How does a small protein grip a surface that is acidic in one place and greasy in the next? That is the problem posed by this site on a DUF7684 family protein from Brevundimonas. One helix presents a row of aspartates, and beside it lie strands and loops carrying tryptophan, methionine, leucine and a glutamate. A binder has to answer the charge without wasting the greasy patches. The binder here is a nanobody, a single antibody domain that touches its target largely through three loops, CDR1 to CDR3. Everything below, structures and outcomes alike, is a computer model's opinion of the interface; none of it was measured at the bench.

Target sequence: MKVSYLHLPAGGEVPAVGPNEPFKAIVVAEQAVDQDWRAAVSRWLVSTGCLYMMAWGVECASWDDSVDWACLHARDFADLADYENLVMTTWHEQEALAEAFWFAGHCAHHPAVALNTTLIVHISSDERREELLRLYDEAQRD
Starting nanobody: QVQLVESGGGLVQAEGSLRLSCLVSGDTSGYRALGWYRQAPGKQREFVARITNNGKITYADSVRGRFTISKDNSKKTLYLQMGSLQPEDTAVYYCRLKFSIAYWGQGTQVTVSS

Here is the predicted structure of the unmutated complex.
């Protein structure tokens, strides 16, 4: 099980590459963002192999919507029969971040693909790599 | 197998009203939300309204105060009451049922003439 961290300030440059394998993403949103920029990040996640996205924080339901929409765009509209490329999404409101991290490690299973890589996408002004990786690790010990 | 069927669309004069319905069939145990989205020609699909399984309602700013989302659990039907319709509301309206994945209906056309 691998966990990595990406700092992505609101409006920042969307990465060109992602993990080299199918992955889970946890969007930790600490900033409100522009809708078109959110859509660009969502398309990047889907196109680089994200198959399960969990959103927590500011406008987390909008992140869920955005990835669902990017998934439909990427697979031709309305084709839900391709289980290997089905992208699952959840949003986590009224929860502490540790609860969302626990869910990601214990509940976020894909029906067709084993997901052994987790990417924390931190939407924030400040980078907090060590803190978020520590919080993720601590959340798994329950 | 979950299926969603929208109905109630049509042609209406500006300032008019329509009520859209979405019949949800199949096993919906554990759903998280029901919602309405719309897509105008040449534009991206956009959020209109959502009601979560615990009753939280959210509207897009463009429809707040004019549209009302509701559901009838006994009839397994989601509604969108649309009032004060404007030509800019012209779109195909889609119903969405959300678990970890989303199920979509085929849409119903709403056309608002000026």
């Amino acid at each position: 099980m691998k966990v990595s961290y990406l700092h992505l300030p609101a409006g920042g440059e969307v990465p060109a590459v992602g993990p080299n394998e199918p992955f889970k993403a946890i969007v930790v949103a600490e900033q409100a963002v522009d809708q078109d920029w959110r859509a660009a990040v969502s398309r990047w996640l889907v196109s680089t192999g994200c198959l399960y996205m969990m959103a927590w924080g500011v406008e987390c339901a909008s992140w869920d919507d955005s990835v669902d929409w990017a998934c439909l765009h990427a697979r031709d509209f309305a084709d839900l029969a391709d289980y290997e490329n089905l992208v699952m999404t959840t949003w986590h409101e009224q929860e502490a971040l540790a609860e969302a991290f626990w869910f990601a490690g214990h509940c976020a299973h894909h029906p067709a693909v084993a997901l052994n890589t987790t990417l924390i996408v931190h939407i924030s002004s400040d980078e907090r790599r060590e803190e978020l990786l520590r919080l993720y690790d601590e959340a798994q010990r329950d | 197998q979950v299926q969603l069927v929208e109905s109630g669309g049509g042609l209406v004069q500006a300032e008019g009203s329509l009520r859209l319905s979405c019949l949800v069939s199949g096993d919906t145990s554990g759903y998280r939300a029901l919602g309405w989205y719309r897509q105008a020609p040449g534009k991206q699909r956009e959020f209109v309204a959502r009601i979560t399984n615990n009753g939280k309602i959210t509207y897009a700013d463009s429809v707040r105060g004019r549209f009302t989302i509701s559901k009838d659990n006994s009839k397994k039907t989601l509604y969108l009451q649309m009032g004060s319709l404007q030509p800019e509301d012209t779109a195909v309206y889609y119903c969405r049922l959300k678990f970890s994945i989303a199920y979509w209906g085929q849409g119903t056309q709403v056309t608002v003439s000026s």

Residues are numbered straight along each chain, not by an antibody scheme. At the start, the binder's R50, K56, R96 and K98 form salt bridges with target acids: R50 with D65, K56 with E93, and R96 and K98 with the D64/D68 stretch. The binder's I101 rests on the target's L86 and M88. Each variant is built on the template, meaning the best design so far, and replaces it only if predicted to be better.

Problem: If I introduce S100R, does binding go down?

Solution: No, it is predicted to go up, and S100R joins the template. S100, in CDR3, lies against the target's M88 and pairs backbone to backbone with T89. R100 keeps both contacts and adds hydrogen bonds to Y52 and to the backbone of C107. The likely reason is that a longer, polar side chain reaches partners serine cannot.

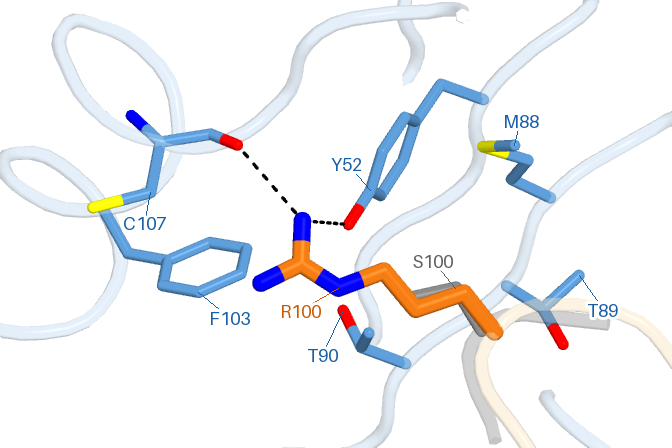
Close-up of S100R, with the old side chain gray, the new one orange and the target's Y52, M88, T89, T90, F103 and C107 blue. Each close-up shows one of several predicted models, with close polar atoms joined by dashes; only those that persist from model to model count as bonds in the text.

Problem: True or false: with R32K, the binder no longer binds the target as well as the template.

Solution: False; it is predicted to bind about equally well, so the template stays as it is. R32, in CDR1, makes only slight contact with the target's T90 and W91. K32 hydrogen-bonds to the backbone of W91 and lies against its side chain, as does neighboring A33. Those extra contacts bring no predicted gain, and the model doesn't show why. The swap does keep the positive charge.

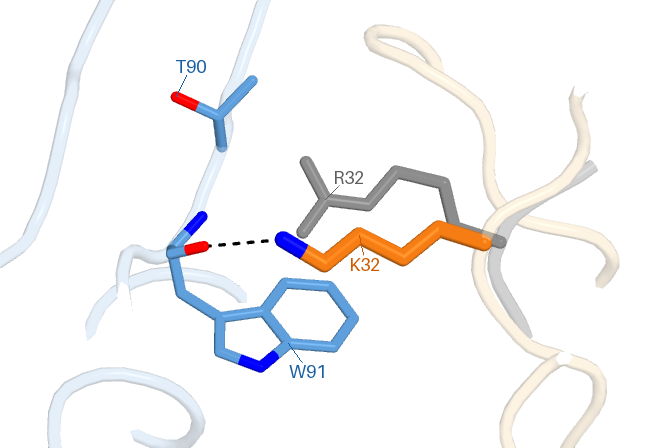
Close-up of R32K beside the target's T90 and W91.

Problem: Does the double swap K56Y, R96Y make this binder a better binder?

Solution: No, a much worse one by prediction, and the template is kept. K56, in CDR2, has a salt bridge with the target's E93; R96, in CDR3, has them with D64, D65 and D68. The model cannot place the variant reliably. Tyrosine is neutral, so lost charge pairing is a reasonable inference, but the two swaps can't be told apart.

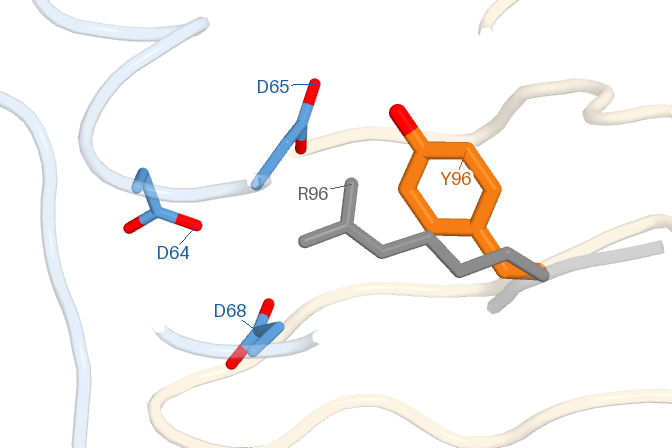
Close-up of R96Y, from the K56Y, R96Y variant, near the target's D64, D65 and D68.

Problem: Explain whether the K98L, F99L variant gains or loses affinity for the target compared with the template.

Solution: It loses affinity, and heavily, in the prediction; the template is unchanged. Both residues sit in CDR3. K98 bridges to the target's D64 and D68, hydrogen-bonds to T89 and lies along W91, while F99 only grazes T89. No dependable interface is modelled for the variant. Leucine can't pair with an acid, which probably matters at 98, though F99L may contribute.

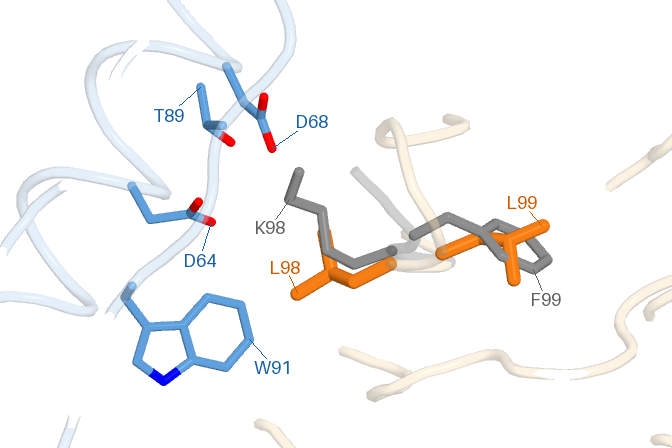
Close-up of K98L and F99L, laid onto the earlier design's pose, with the target's D64, D68, T89 and W91.

Problem: My supervisor asked me to check this, so I would be grateful for your help: is the K56N, K98S, A102T version a better binder than the template?

Solution: No, it's predicted to be a far poorer binder, and the template stands. Two lysines go at once: K56, partner of the target's E93, and K98, partner of D64 and D68. A102, also in CDR3, sits against D68. With no trustworthy pose to read, the loss of two positive charges is the likeliest reason, but three swaps share the result.

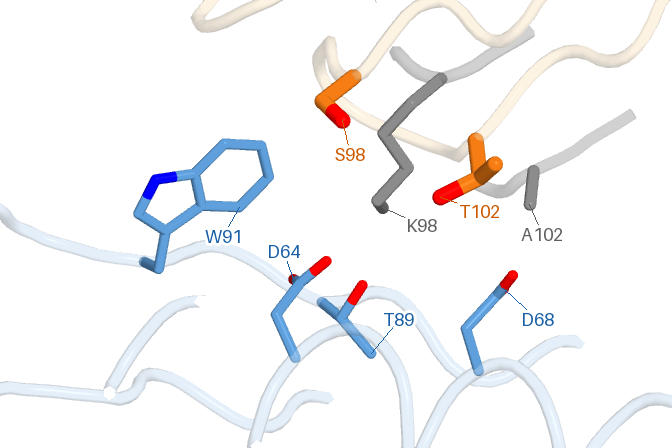
Close-up of K98S and A102T, from the triple variant, with the target's D64, D68, T89 and W91.

Problem: Were the binder to carry A102I, how would it fare against the target relative to the template?

Solution: Likely much worse, so the template remains. This swap comes alone, so the predicted loss belongs to it. A102 is a small residue resting on the target's D68. Isoleucine is bulkier and greasier, perhaps a poor neighbor for an acid in a tight spot; the model offers no settled pose to confirm this.

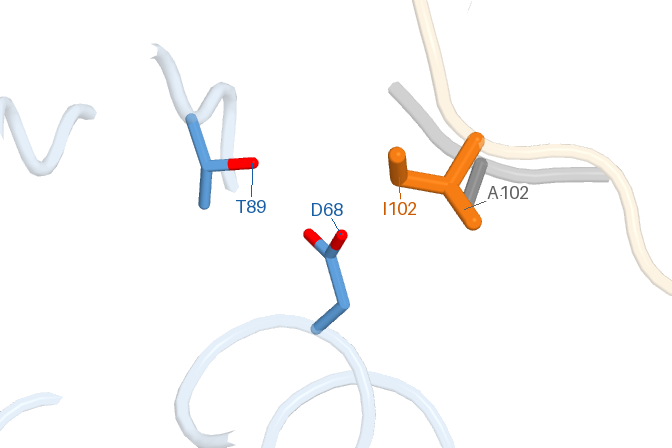
Close-up of A102I beside the target's D68 and T89.

Problem: If I introduce R32L, A33P and R100N together, does binding go down?

Solution: Yes, it is predicted to drop sharply, and the template is retained. In CDR1, R32 and A33 have only light contact around the target's W91. R100 is busier, with hydrogen bonds to Y52 and the backbone of C107. Asparagine is shorter and uncharged, so it may not reach them, but the blame can't be divided among three swaps.

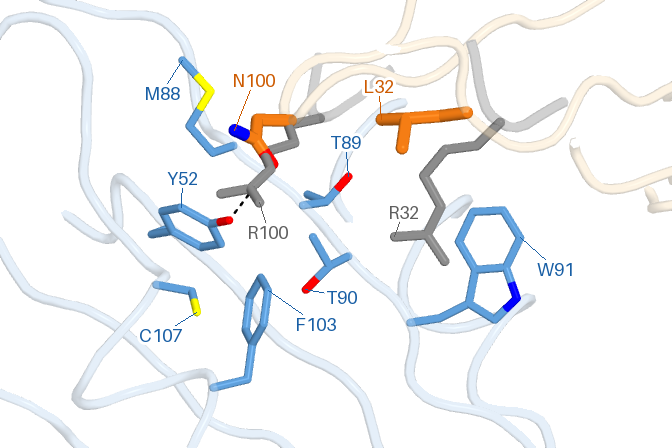
Close-up of R100N and R32L, from the triple variant, with the target's Y52, M88, T89, T90, W91, F103 and C107.

Problem: True or false: with R32T, R50N and Y103R, the binder no longer binds the target as well as the template.

Solution: True, it is predicted to bind far less well, and the template holds its place. R50, in CDR2, has a salt bridge with the target's D65, and Y103, in CDR3, lies against L80. Neutral asparagine cannot keep that salt bridge, a plausible part of the loss. Nothing here separates it from the other two swaps.

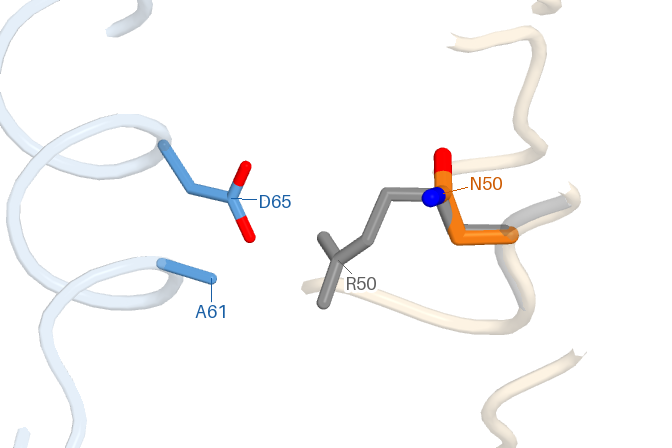
Close-up of R50N, from the triple variant, laid onto the earlier design's pose, with the target's A61 and D65.

Problem: Does K98S make this binder a better binder?

Solution: No, a much worse one by prediction; the template does not change. Here K98S stands alone, so position 98 can be judged directly. Lysine pairs with the target's D64 and D68, hydrogen-bonds to T89 and covers part of W91. Serine is short and neutral, so it presumably gives up the charge pairing. The same swap appeared earlier in a losing trio, and this result shows it could be damaging enough by itself.

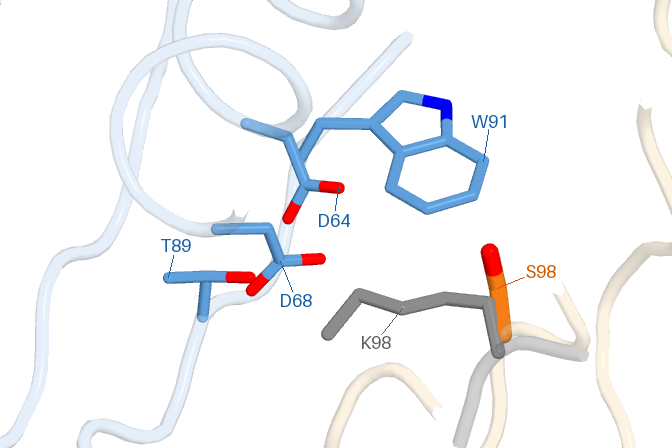
Close-up of K98S, laid onto the earlier design's pose, with the target's D64, D68, T89 and W91.

Problem: Explain whether the A33S, K56Q, I101E variant gains or loses affinity for the target compared with the template.

Solution: It loses a great deal of affinity, according to the prediction, and the template goes forward unaltered. I101, in CDR3, rests on the target's M88, and K56 pairs with E93. Glutamate puts a negative charge on a greasy contact, while glutamine removes a positive one. Either could hurt, and the modelled pose is too uncertain to choose between them.

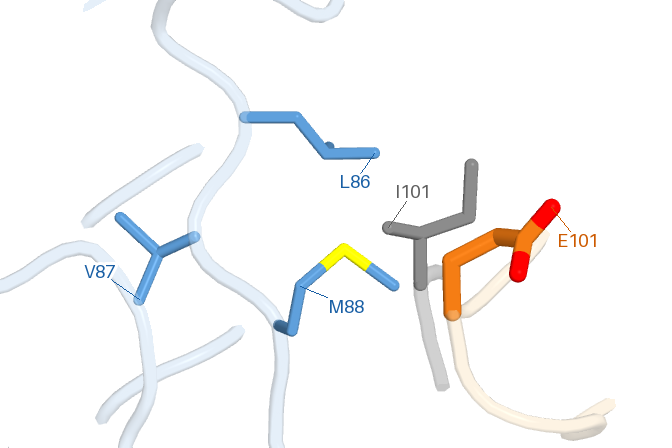
Close-up of I101E, from the triple variant, with the target's L86, V87 and M88.

Problem: My supervisor asked me to check this too: is the A33P version of the binder a better binder than the template?

Solution: No, it's predicted to be a much poorer binder, so the template is kept. The swap is alone, so the loss is its own. Yet A33 has only a faint contact with the target's W91, too little to explain so large a drop. The contacts leave the cause open.

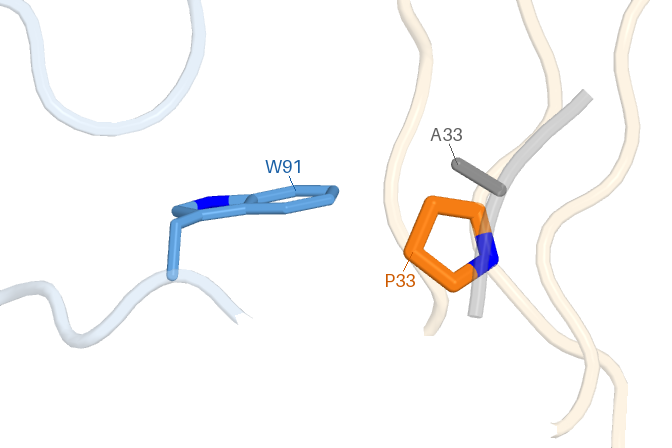
Close-up of A33P beside the target's W91.

Problem: Were the binder to carry R32F, F99I and I101T, how would it fare against the target relative to the template?

Solution: Likely far worse, and the template survives again. R32 and F99 make only slight contacts, with the target's T90 and W91 and with T89 respectively; I101 rests on M88. None of these is a major anchor, so the contacts don't account for the size of the loss, nor show which swap causes it.

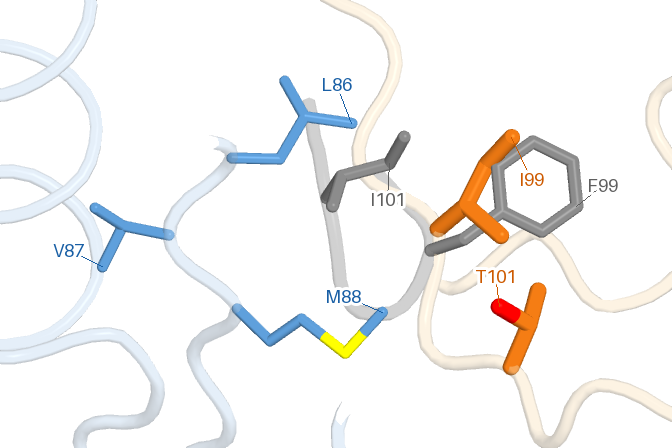
Close-up of I101T and F99I, from the triple variant, laid onto the earlier design's pose, with the target's L86, V87 and M88.

Problem: If I introduce R50G, R100K and Y103I, does binding go down?

Solution: Yes, steeply, in the prediction, and the template stays put. R50 pairs with the target's D65, and glycine has no side chain to do so, which is probably part of the story. R100K keeps its positive charge, but whether lysine could hold arginine's contacts with Y52 and C107 can't be read from an unreliable pose.

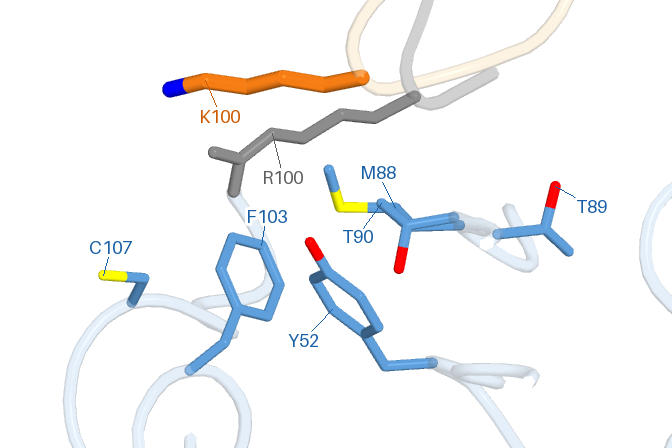
Close-up of R100K, from the triple variant, with the target's Y52, M88, T89, T90, F103 and C107.

Problem: True or false: with L34M, R96K and I101T, the binder no longer binds the target as well as the template.

Solution: False; it is predicted to bind far better, and all three swaps enter the template. K96 keeps salt bridges with the target's D65 and D68 but gives up D64. T101 still touches M88, residue 34 has no steady contact before or after, and K98 loses a hydrogen bond to the backbone of T89. The contact list, if anything, shrinks, so it doesn't explain the gain, and the credit is shared.

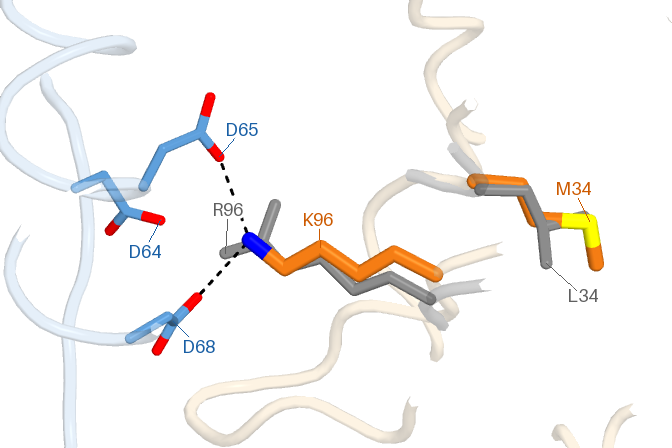
Close-up of R96K and L34M, from the triple variant, with the target's D64, D65 and D68.

Problem: Does K96R, which restores arginine at 96, make this binder a better binder?

Solution: No, a far worse one by prediction, so K96 stays in the template. R96 regains the salt bridge with the target's D64, and K98 regains its hydrogen bond to the backbone of T89, though K98 no longer lies against D68. More charge pairing, then, comes with a worse prediction, and the contacts don't say why. The single swap does show that lysine at 96 matters to this template.

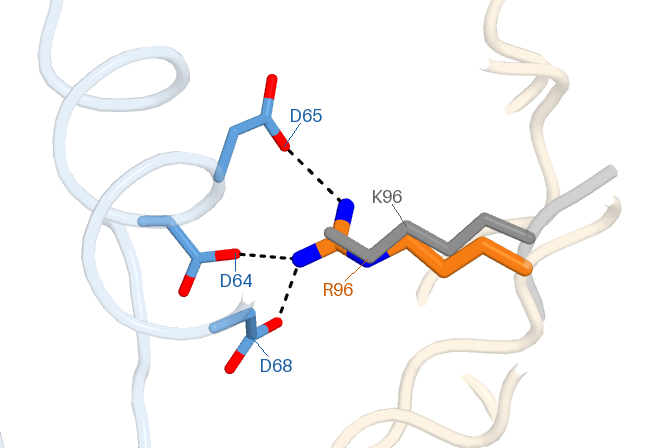
Close-up of K96R near the target's D64, D65 and D68.

Problem: Explain whether the T101F, Y103V variant gains or loses affinity for the target compared with the template.

Solution: It gains affinity, by prediction, and becomes the new template. T101 touches only the target's M88; F101 covers both L86 and M88. A large aromatic side chain probably suits this greasy patch better than small, polar threonine. Residue 103 has no steady contact before or after, but its share can't be ruled out.

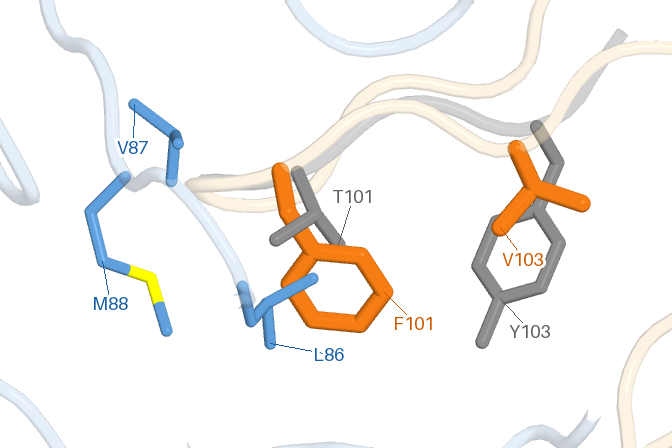
Close-up of T101F and Y103V with the target's L86, V87 and M88.

This last variant is the best design overall, predicted to bind far better than the starting one. It carries L34M, R96K, S100R, I101F and Y103V.

Final nanobody: QVQLVESGGGLVQAEGSLRLSCLVSGDTSGYRAMGWYRQAPGKQREFVARITNNGKITYADSVRGRFTISKDNSKKTLYLQMGSLQPEDTAVYYCKLKFRFAVWGQGTQVTVSS

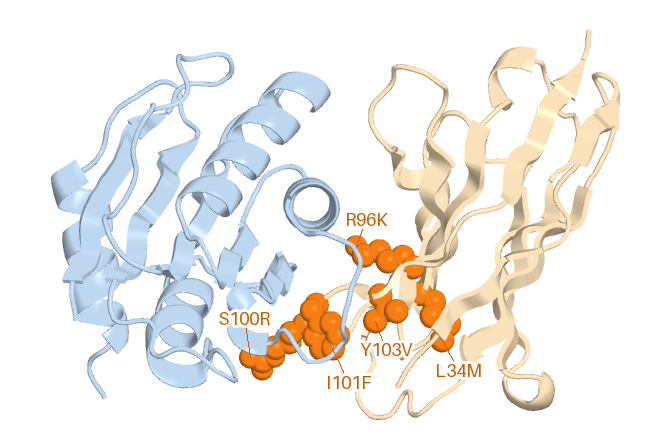
The whole final complex, with the target pale blue, the binder pale orange and the side chains that differ from the start shown as orange spheres.

What does this target want from a binder? The predictions favor positive charge facing its acids. K98 has the clearest case, since K98S alone is costly. Lysine at 96 is favored over arginine in the later template. R50 and K56 pair with D65 and E93, and every variant that neutralizes either fares badly, though always alongside other swaps. At 100, arginine beats serine; asparagine and lysine appear only in losing combinations. At 101, facing L86 and M88, a broad greasy residue such as phenylalanine looks best, threonine can be tolerated, and glutamate is a risk, though tested only in company. Keep 102 small, since isoleucine there is predicted to be harmful, and keep proline out of 33. Position 32 accepts arginine or lysine equally. Y37, R45 and W104 also touch the target, at D65, W69 and L72, but were never varied, so their importance remains open. Finally, don't simply count contacts: position 96 shows that more of them need not mean a better prediction.